Recognition of a bacterial hemerythrin-like protein by a nanobody

A leucine in a helix, with an alanine beside it and two isoleucines a turn further on, marks one patch of a bacterial hemerythrin-like domain-containing protein. Glutamates and arginines lie nearby, in both helices and loops. This protein is the target, and the binder is a nanobody, a single antibody domain whose framework carries three variable loops, CDR1 to CDR3.

Target sequence: MALKWKEQYSTGVWWQDKQHKELFDRLGMLLDALEHSRVREDISTLFEYLESYAIRHFSSEEASMERTGYSGRRAHSGEHRRFLQELAALKSEFEEAATLALIIKVQRQLAEWFVSHIGNMDKSLGAFLRAQEAKHEAVVNC

Starting nanobody: QVQLVESGGGLVQAGGSLRLSCAASGSISNIKNAGWYRQAPGKQRELVAAIIGGDRLIYADSVKGRFTLSRDNAKNTVYLQMNSLKPEDTAVYYCNVIDDGEYWGQGTQVTVSS

Co-folded model of the target and the binder:
Amino acid sequence: MALKWKEQYSTGVWWQDKQHKELFDRLGMLLDALEHSRVREDISTLFEYLESYAIRHFSSEEASMERTGYSGRRAHSGEHRRFLQELAALKSEFEEAATLALIIKVQRQLAEWFVSHIGNMDKSLGAFLRAQEAKHEAVVNC
Amino acid sequence: QVQLVESGGGLVQAGGSLRLSCAASGSISNIKNAGWYRQAPGKQRELVAAIIGGDRLIYADSVKGRFTLSRDNAKNTVYLQMNSLKPEDTAVYYCNVIDDGEYWGQGTQVTVSS
């Protein structure tokens, strides 16, 4: 069963929320394909699709952290690097064999990790970005 | 250490039923991730049925509607009920349990005669 977006995952930043929903969709498609033993070329394409979008999404967050001087940038970017490393390792493992062990690793190391990453890191970034916007509005009105 | 003991295999006529058991012993309790694989002569081992996270069941298309995986937490045992058996179900069936390690049974032969 595919991962489903829940309102509790919202950071309040529209582009983060949009991109997070896209990542949930891609993770869900990958898990569903693995669980139903879909054709290898299809599953390989889903791994590449997820990787490409993850890179794009992480680049967006990292650019905003750099532009704003966000103090948590190093730790947050480190988490992004780890996710991409795990994803690449799981893709390689899939090319060797599609197993129950692989499905469980994708669920734990990608899907569950992403939910935790939103709560622990992306919401903090989102709050910071919203506060920066509020400061700009307050200055204009003073 | 975890040991897996499979039982329930044997010879059965097409259309018949068998129930496989995989009992786990040792330093494991509350099996959450387990599966049954099968391997026919000259073929690759394939996943037949699995339980993930203690509650999500998956089945290969070739066995959907005929095979049912269940779990008895009190006995630390995973079952595979195999109904409407066909000659193409003939294989060695292996139990796989994943906890903080990966464990395999030695296999049990299922033979379905026409």
């Amino acid at each position: 069963m595919a991962l489903k977006w829940k309102e509790q995952y919202s950071t309040g930043v529209w582009w983060q929320d949009k991109q997070h929903k896209e990542l949930f969709d891609r993770l869900g498609m990958l898990l569903d394909a693995l669980e139903h033993s879909r054709v290898r070329e299809d599953i390989s394409t889903l791994f590449e699709y997820l990787e490409s979008y993850a890179i794009r999404h992480f680049s967006s967050e990292e650019a905003s952290m750099e532009r704003t001087g966000y103090s948590g940038r190093r730790a947050h970017s480190g988490e992004h690097r780890r996710f991409l490393q795990e994803l690449a390792a799981l893709k390689s493992e899939f090319e060797e064999a599609a197993t129950l062990a692989l499905i469980i690793k994708v669920q734990r190391q990608l899907a569950e990790w992403f939910v935790s990453h939103i709560g622990n890191m992306d919401k903090s970034l989102g709050a910071f970005l919203r506060a920066q916007e509020a400061k700009h509005e307050a200055v204009v009105n003073c | 250490q975890v040991q897996l003991v499979e039982s329930g295999g044997g010879l059965v006529q097409a259309g018949g039923s068998l129930r496989l058991s995989c009992a786990a012993s040792g330093s494991i309790s509350n099996i959450k991730n387990a599966g049954w694989y099968r391997q026919a002569p000259g073929k690759q081992r394939e996943l037949v049925a699995a339980i993930i996270g203690g509650d999500r069941l998956i089945y290969a298309d070739s066995v959907k509607g005929r095979f049912t995986l269940s779990r008895d937490n009190a006995k630390n045992t995973v079952y595979l009920q195999m109904n409407s058996l066909k000659p193409e179900d003939t294989a060695v069936y292996y139990c796989n349990v994943i906890d903080d390690g990966e464990y395999w049974g030695q296999g049990t032969q299922v033979t379905v005669s026409s």

Residues are numbered sequentially along each chain, without an antibody numbering scheme. All structures and effects on binding are predictions and may be mistaken. Each mutant is made from and compared with the parent, the best design up to that point. The first parent is the starting nanobody, which has no reliably modelled position on the target.

(1) N33F, in CDR1, lowers predicted affinity. A small polar amide gives way to a large aromatic ring. Neither parent nor mutant can be placed on the target with confidence, so there are no dependable contacts to explain the result, and N33 stays.

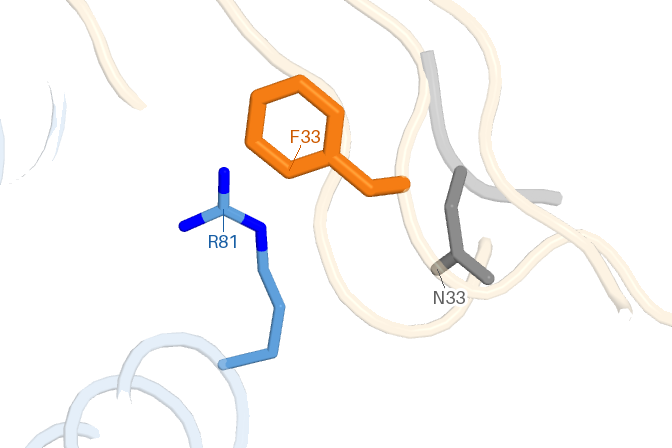
N33F near target R81, with the old binder laid onto the new pose, the old side chain in gray, the new one in orange and the target residue in blue. In every panel, a dashed line is a polar contact in that particular model; the description keeps to bonds found in a majority of the models.

(2) R56W, in CDR2, is expected to give a weaker binder. The replacement exchanges a flexible, positively charged side chain for a broad indole ring. The binding arrangement is uncertain both before and after, which leaves the cause open.

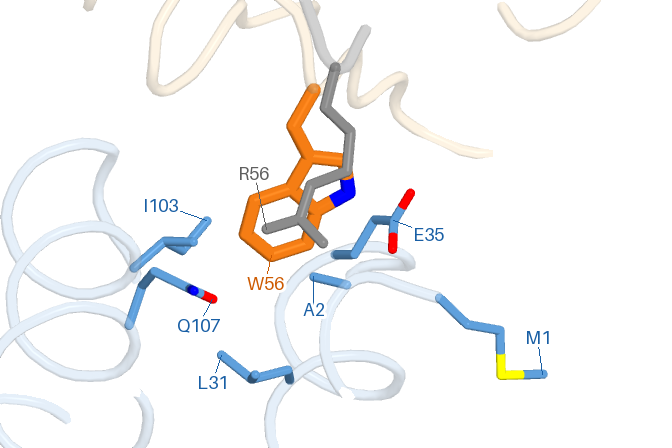
R56W with target M1, A2, L31, E35, I103 and Q107.

(3) G35S, in CDR1, brings a predicted loss. Serine adds a small hydroxyl-bearing side chain where glycine has none, and it allows the backbone less freedom. The nanobody still lacks a well-defined position, so neither effect can be tied to a contact.

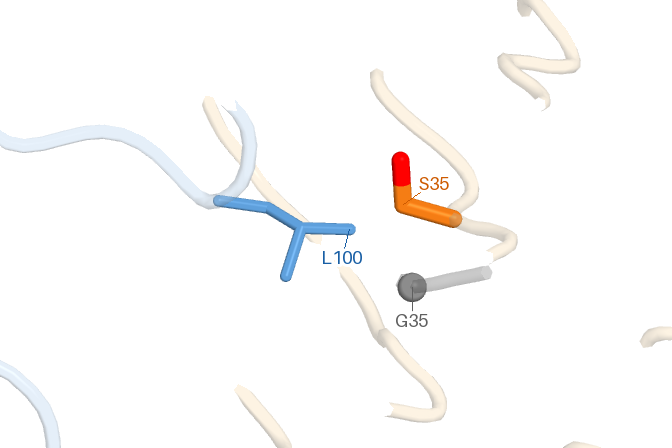
G35S with target L100.

(4) R56Y in CDR2 and I98V in CDR3 together give a predicted gain. The nanobody now takes up a defined position. Its Y56 lies against target M1 and E35 and forms a hydrogen bond to E35, while its V98 nestles among target L100, A101 and I104. Tyrosine plausibly suits its place by offering both a ring for packing and a hydroxyl for the glutamate, and valine is a compact partner for a nonpolar helix face. The credit cannot be divided between the replacements, and both pass into the new parent.

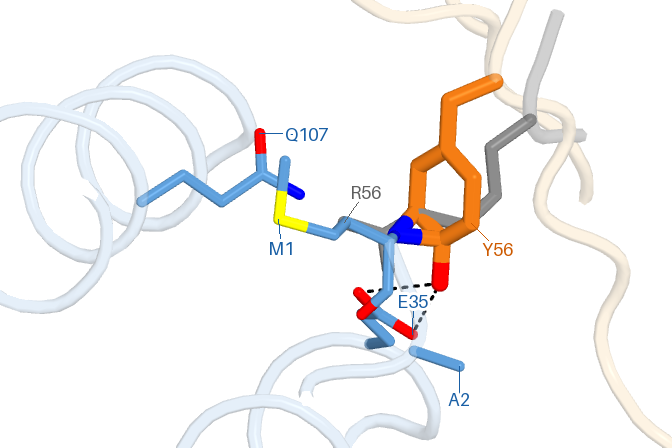
R56Y with target M1, A2, E35 and Q107.

(5) G35A makes predicted affinity much lower. In the parent, G35 of CDR1 only grazes target L100, and with alanine the complex is no longer well defined. Since the addition is just a methyl group, the likely reading is that L100 needs the space glycine leaves, or that the nanobody needs glycine's backbone freedom here.

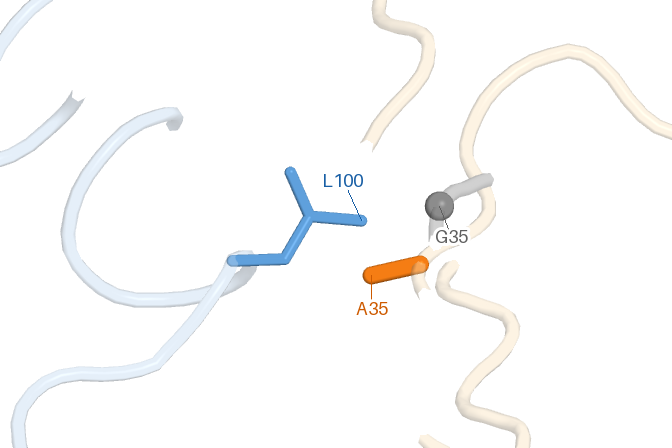
G35A with target L100.

(6) Y56W combined with V98M produces a large predicted loss. The parent's Y56 engages target M1 and E35, and its V98 meets target L100, A101 and I104, but the mutant cannot be placed reliably. Tryptophan is bulkier than tyrosine and lacks its hydroxyl, while methionine is longer than valine. This mutant alone cannot show which matters.

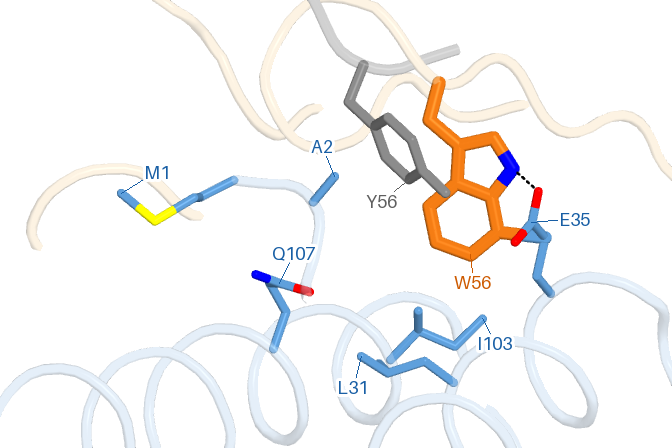
Y56W with target M1, A2, L31, E35, I103 and Q107.

(7) With I52T in CDR2, the nanobody is expected to be a much weaker binder. Its I52 rests on target L100 and I104, whereas the threonine mutant has no settled binding mode. Threonine keeps the branched shape but is shorter and carries a hydroxyl, probably a poor exchange opposite purely hydrocarbon side chains.

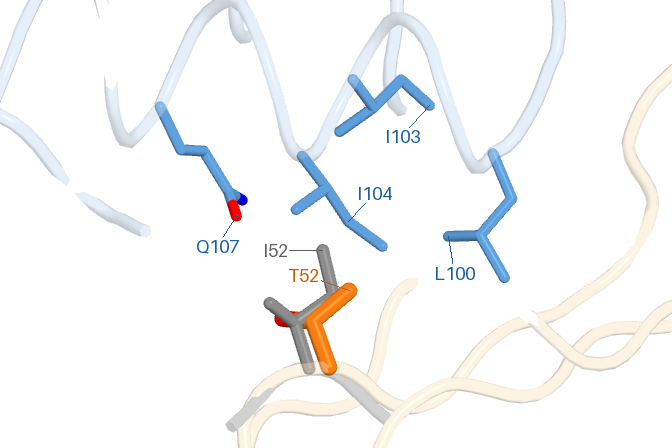
I52T with target L100, I103, I104 and Q107.

(8) V98M on its own sharply lowers predicted affinity. The fit of valine against target L100, A101 and I104 gives way to an uncertain placement of the whole nanobody. Methionine is also nonpolar, so shape seems to be the issue, with a short, branched side chain fitting where a long, flexible one does not. This replacement could account for the loss in mutant 6, although that does not show Y56W to be harmless.

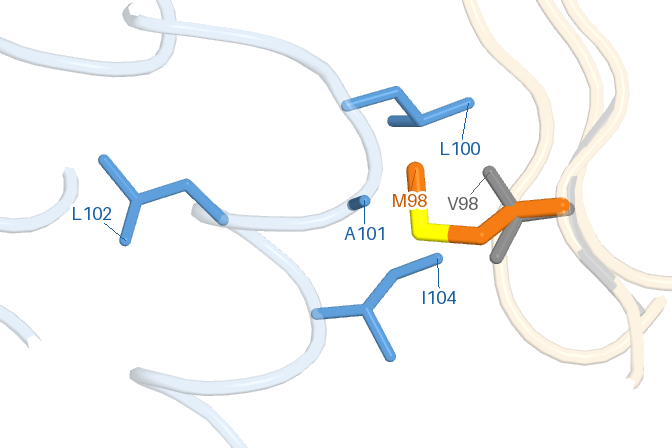
V98M with target L100, A101, L102 and I104, the mutant laid onto the parent's pose.

(9) Y56S leads to a large predicted loss. Serine keeps a hydroxyl but gives up the ring that lies against target M1 and E35, and no dependable complex emerges. A hydroxyl so close to the backbone probably cannot reach E35 as that of tyrosine does.

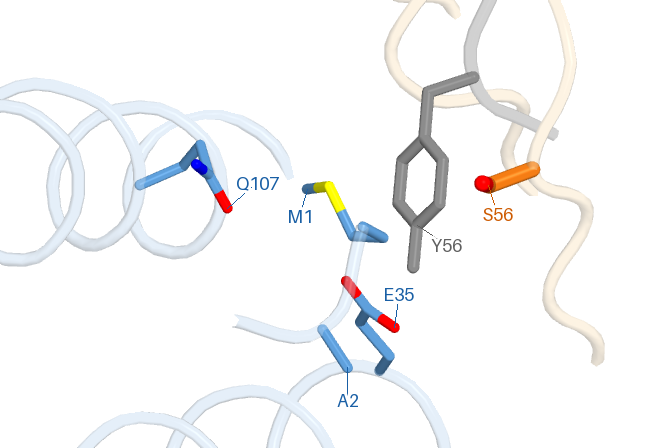
Y56S with target M1, A2, E35 and Q107.

(10) Y56R and I58Y, both in CDR2, are expected to make a far weaker binder. In the parent, Y56 and I58 both lean on target E35, while the mutant's position is unresolved. Arginine, the starting residue at 56, could in principle pair with a glutamate, but opposite charge is evidently not enough in this combination. The larger ring at 58 may also interfere, and the effects cannot be separated.

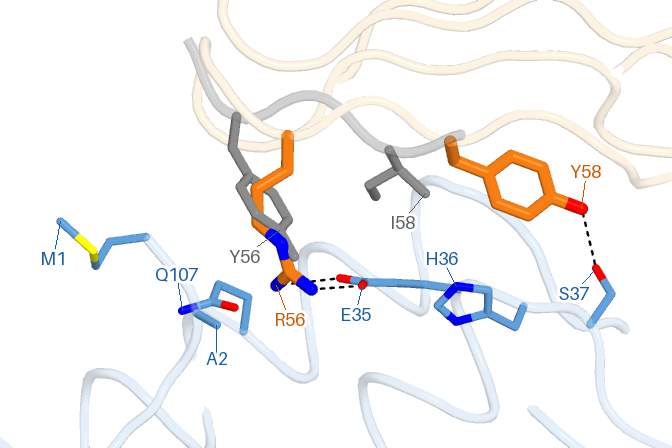
Y56R and I58Y with target M1, A2, E35, H36, S37 and Q107.

(11) For Y56P, predicted affinity is much lower. Proline has neither the aromatic surface that meets target M1 and E35 nor a group to donate the hydrogen bond to E35. It also constrains the backbone of CDR2. Any of these could explain why the modelled complex loses its definition.

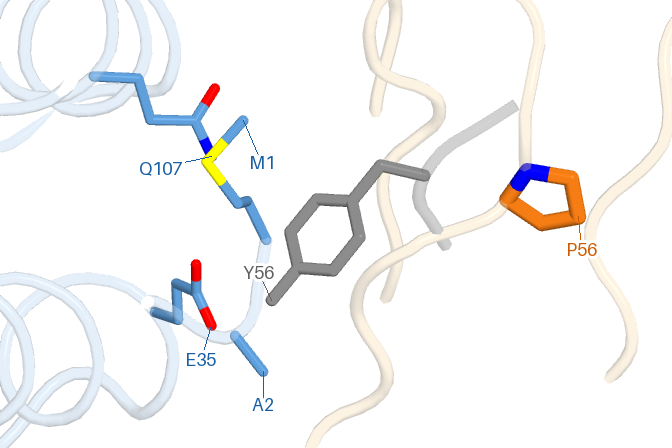
Y56P with target M1, A2, E35 and Q107, the mutant superimposed on the parent's pose.

(12) Y56L results in a large predicted loss. Leucine offers nonpolar bulk that might suit target M1, but its side chain cannot form a hydrogen bond to target E35, and the mutant finds no clear position. Taken with the serine mutant, this suggests that position 56 needs the ring, reach and hydroxyl of tyrosine together.

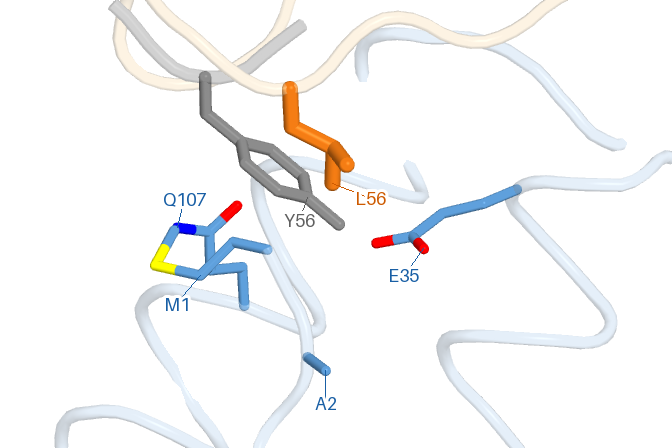
Y56L with target M1, A2, E35 and Q107.

(13) G53D, in CDR2, raises predicted affinity. Glycine makes no consistent contact with the target, whereas aspartate forms a salt bridge with target R108, a turn along the helix from I104. Contacts also shift elsewhere. Framework Q44 gains a hydrogen bond to target R40, and framework D61 settles against target H36, with a hydrogen bond between their backbones. Nanobody L47 loses its packing with target E35, and nanobody E102 gives up its hydrogen bond to target T99 and its close fit with A101. The new charge pair is the most direct explanation for the gain, though these shifts may contribute. The mutant becomes the parent.

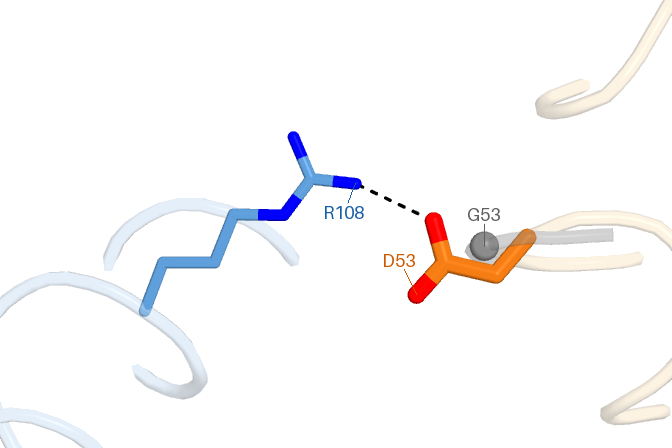
G53D with target R108.

(14) I52P is expected to give a much weaker binder. The isoleucine that covers target L100 and I104 is gone, and the nanobody's placement becomes unreliable. Proline has less reach and may distort the loop next to D53. As with threonine, the result points to a need for a substantial nonpolar side chain here.

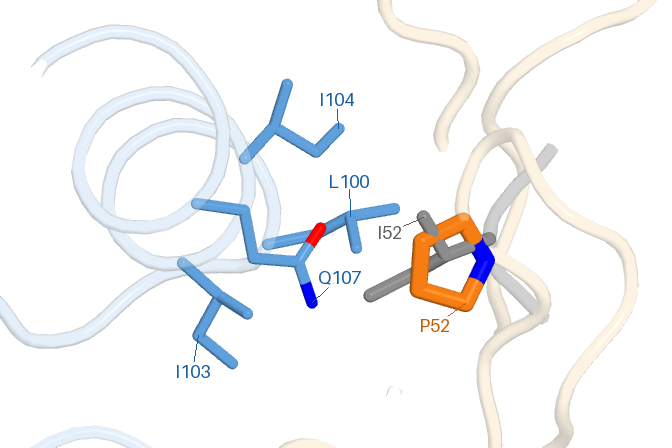
I52P with target L100, I103, I104 and Q107.

(15) A50G, in CDR2, brings a large predicted gain. Alanine sits directly against target L100, while glycine only brushes it. Nanobody I52 now reaches target I103 as well, and the hydrogen bond from framework Q44 to target R40 disappears. Removing the methyl group may let the target helix sit more snugly against the nanobody, so that less contact at one position permits better packing nearby. G50 is carried into the new parent.

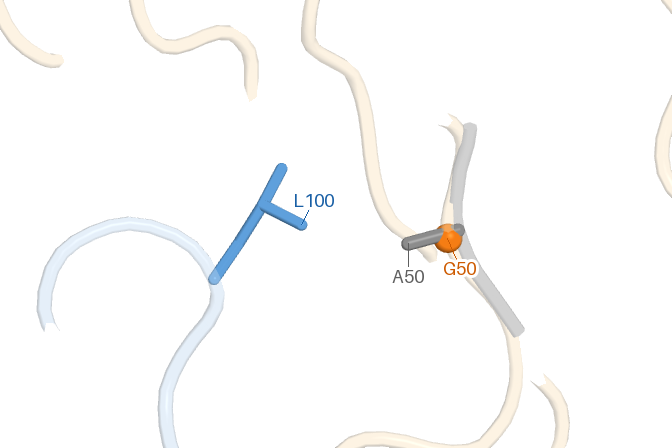
A50G with target L100.

(16) With G35N, predicted affinity is far lower. An amide side chain now occupies a position where glycine makes only glancing contact with target L100, and the binding mode becomes uncertain. Serine, alanine and asparagine all fare worse than glycine in their respective parents. Since they differ in polarity, a need for space or backbone freedom is the simplest inference.

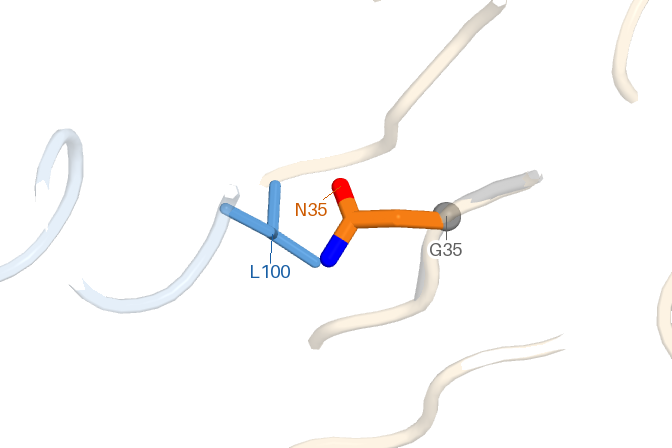
G35N with target L100, the mutant laid onto the parent's pose.

(17) N33W causes a large predicted loss. In the parent, N33 of CDR1 lies against target I104, but the tryptophan mutant cannot be positioned with any assurance. A nonpolar neighbour might seem to invite an aromatic ring, yet there is probably too little room for one. The loss with phenylalanine agrees, although it arises in a parent without a defined interface.

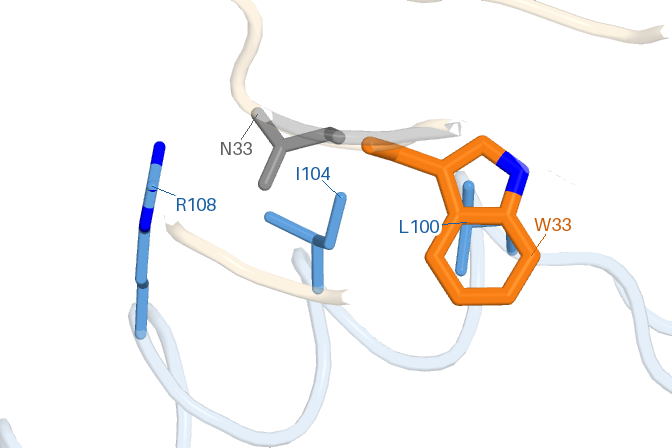
N33W with target L100, I104 and R108, the mutant superimposed on the parent's pose.

(18) E102L, in CDR3, leaves predicted affinity essentially unchanged. Glutamate and leucine alike only skim target A101, and the mutant loses the contact between nanobody I52 and target I103. Such indifference to the removal of a charge suggests a position at the margin of the interface. The parent is retained, with E102.

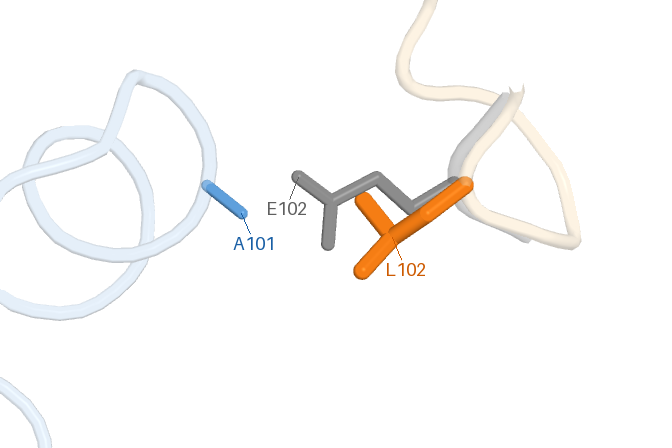
E102L with target A101.

The best design overall is mutant 15, which carries A50G, G53D, R56Y and I98V. It is expected to be a much stronger binder than the starting nanobody, and its interface is modelled with confidence.

Final nanobody: QVQLVESGGGLVQAGGSLRLSCAASGSISNIKNAGWYRQAPGKQRELVAGIIDGDYLIYADSVKGRFTLSRDNAKNTVYLQMNSLKPEDTAVYYCNVVDDGEYWGQGTQVTVSS

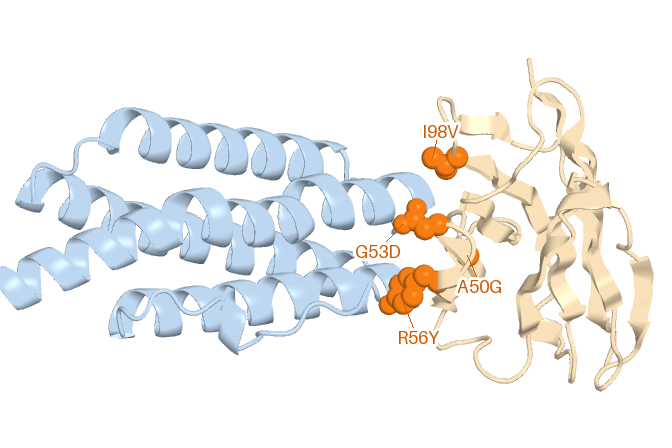
The whole final complex, with the target in pale blue, the nanobody in pale orange and the side chains that differ from the start as orange spheres.

The predictions favor a binder that fits closely around the nonpolar helix face formed by target L100, A101, I103 and I104. Branched hydrocarbon side chains carry this part of the interface, with nanobody I52 against L100, I103 and I104, and nanobody V98 against L100, A101 and I104. The modestly sized N33 of CDR1 also meets I104. Glycine is preferred at binder positions 35 and 50, apparently to leave room for L100.

Around that core, the predictions favor matched polar partners. An aspartate at binder position 53 pairs with target R108. A tyrosine at 56 lies against target M1 and E35 and forms hydrogen bonds to E35 and the M1 backbone, while binder I58 also rests on E35. The framework adds contacts that no replacement tests directly. Its Y37 meets target T99 and hydrogen-bonds to the L100 backbone, its Q44 lies against target E96, and its L47 backbone hydrogen-bonds to target S37. Its D61 engages target H36 and forms a salt bridge with target R38.

The predictions argue against adding a side chain at binder position 35, placing an aromatic ring at 33, using threonine or proline at 52, lengthening 98 to methionine, or giving up the tyrosine at 56. Leucine at 102 offers no predicted advantage. In these models, the target favors nonpolar side chains of closely matched size at the centre, with space for its leucine and specific polar contacts at the rim.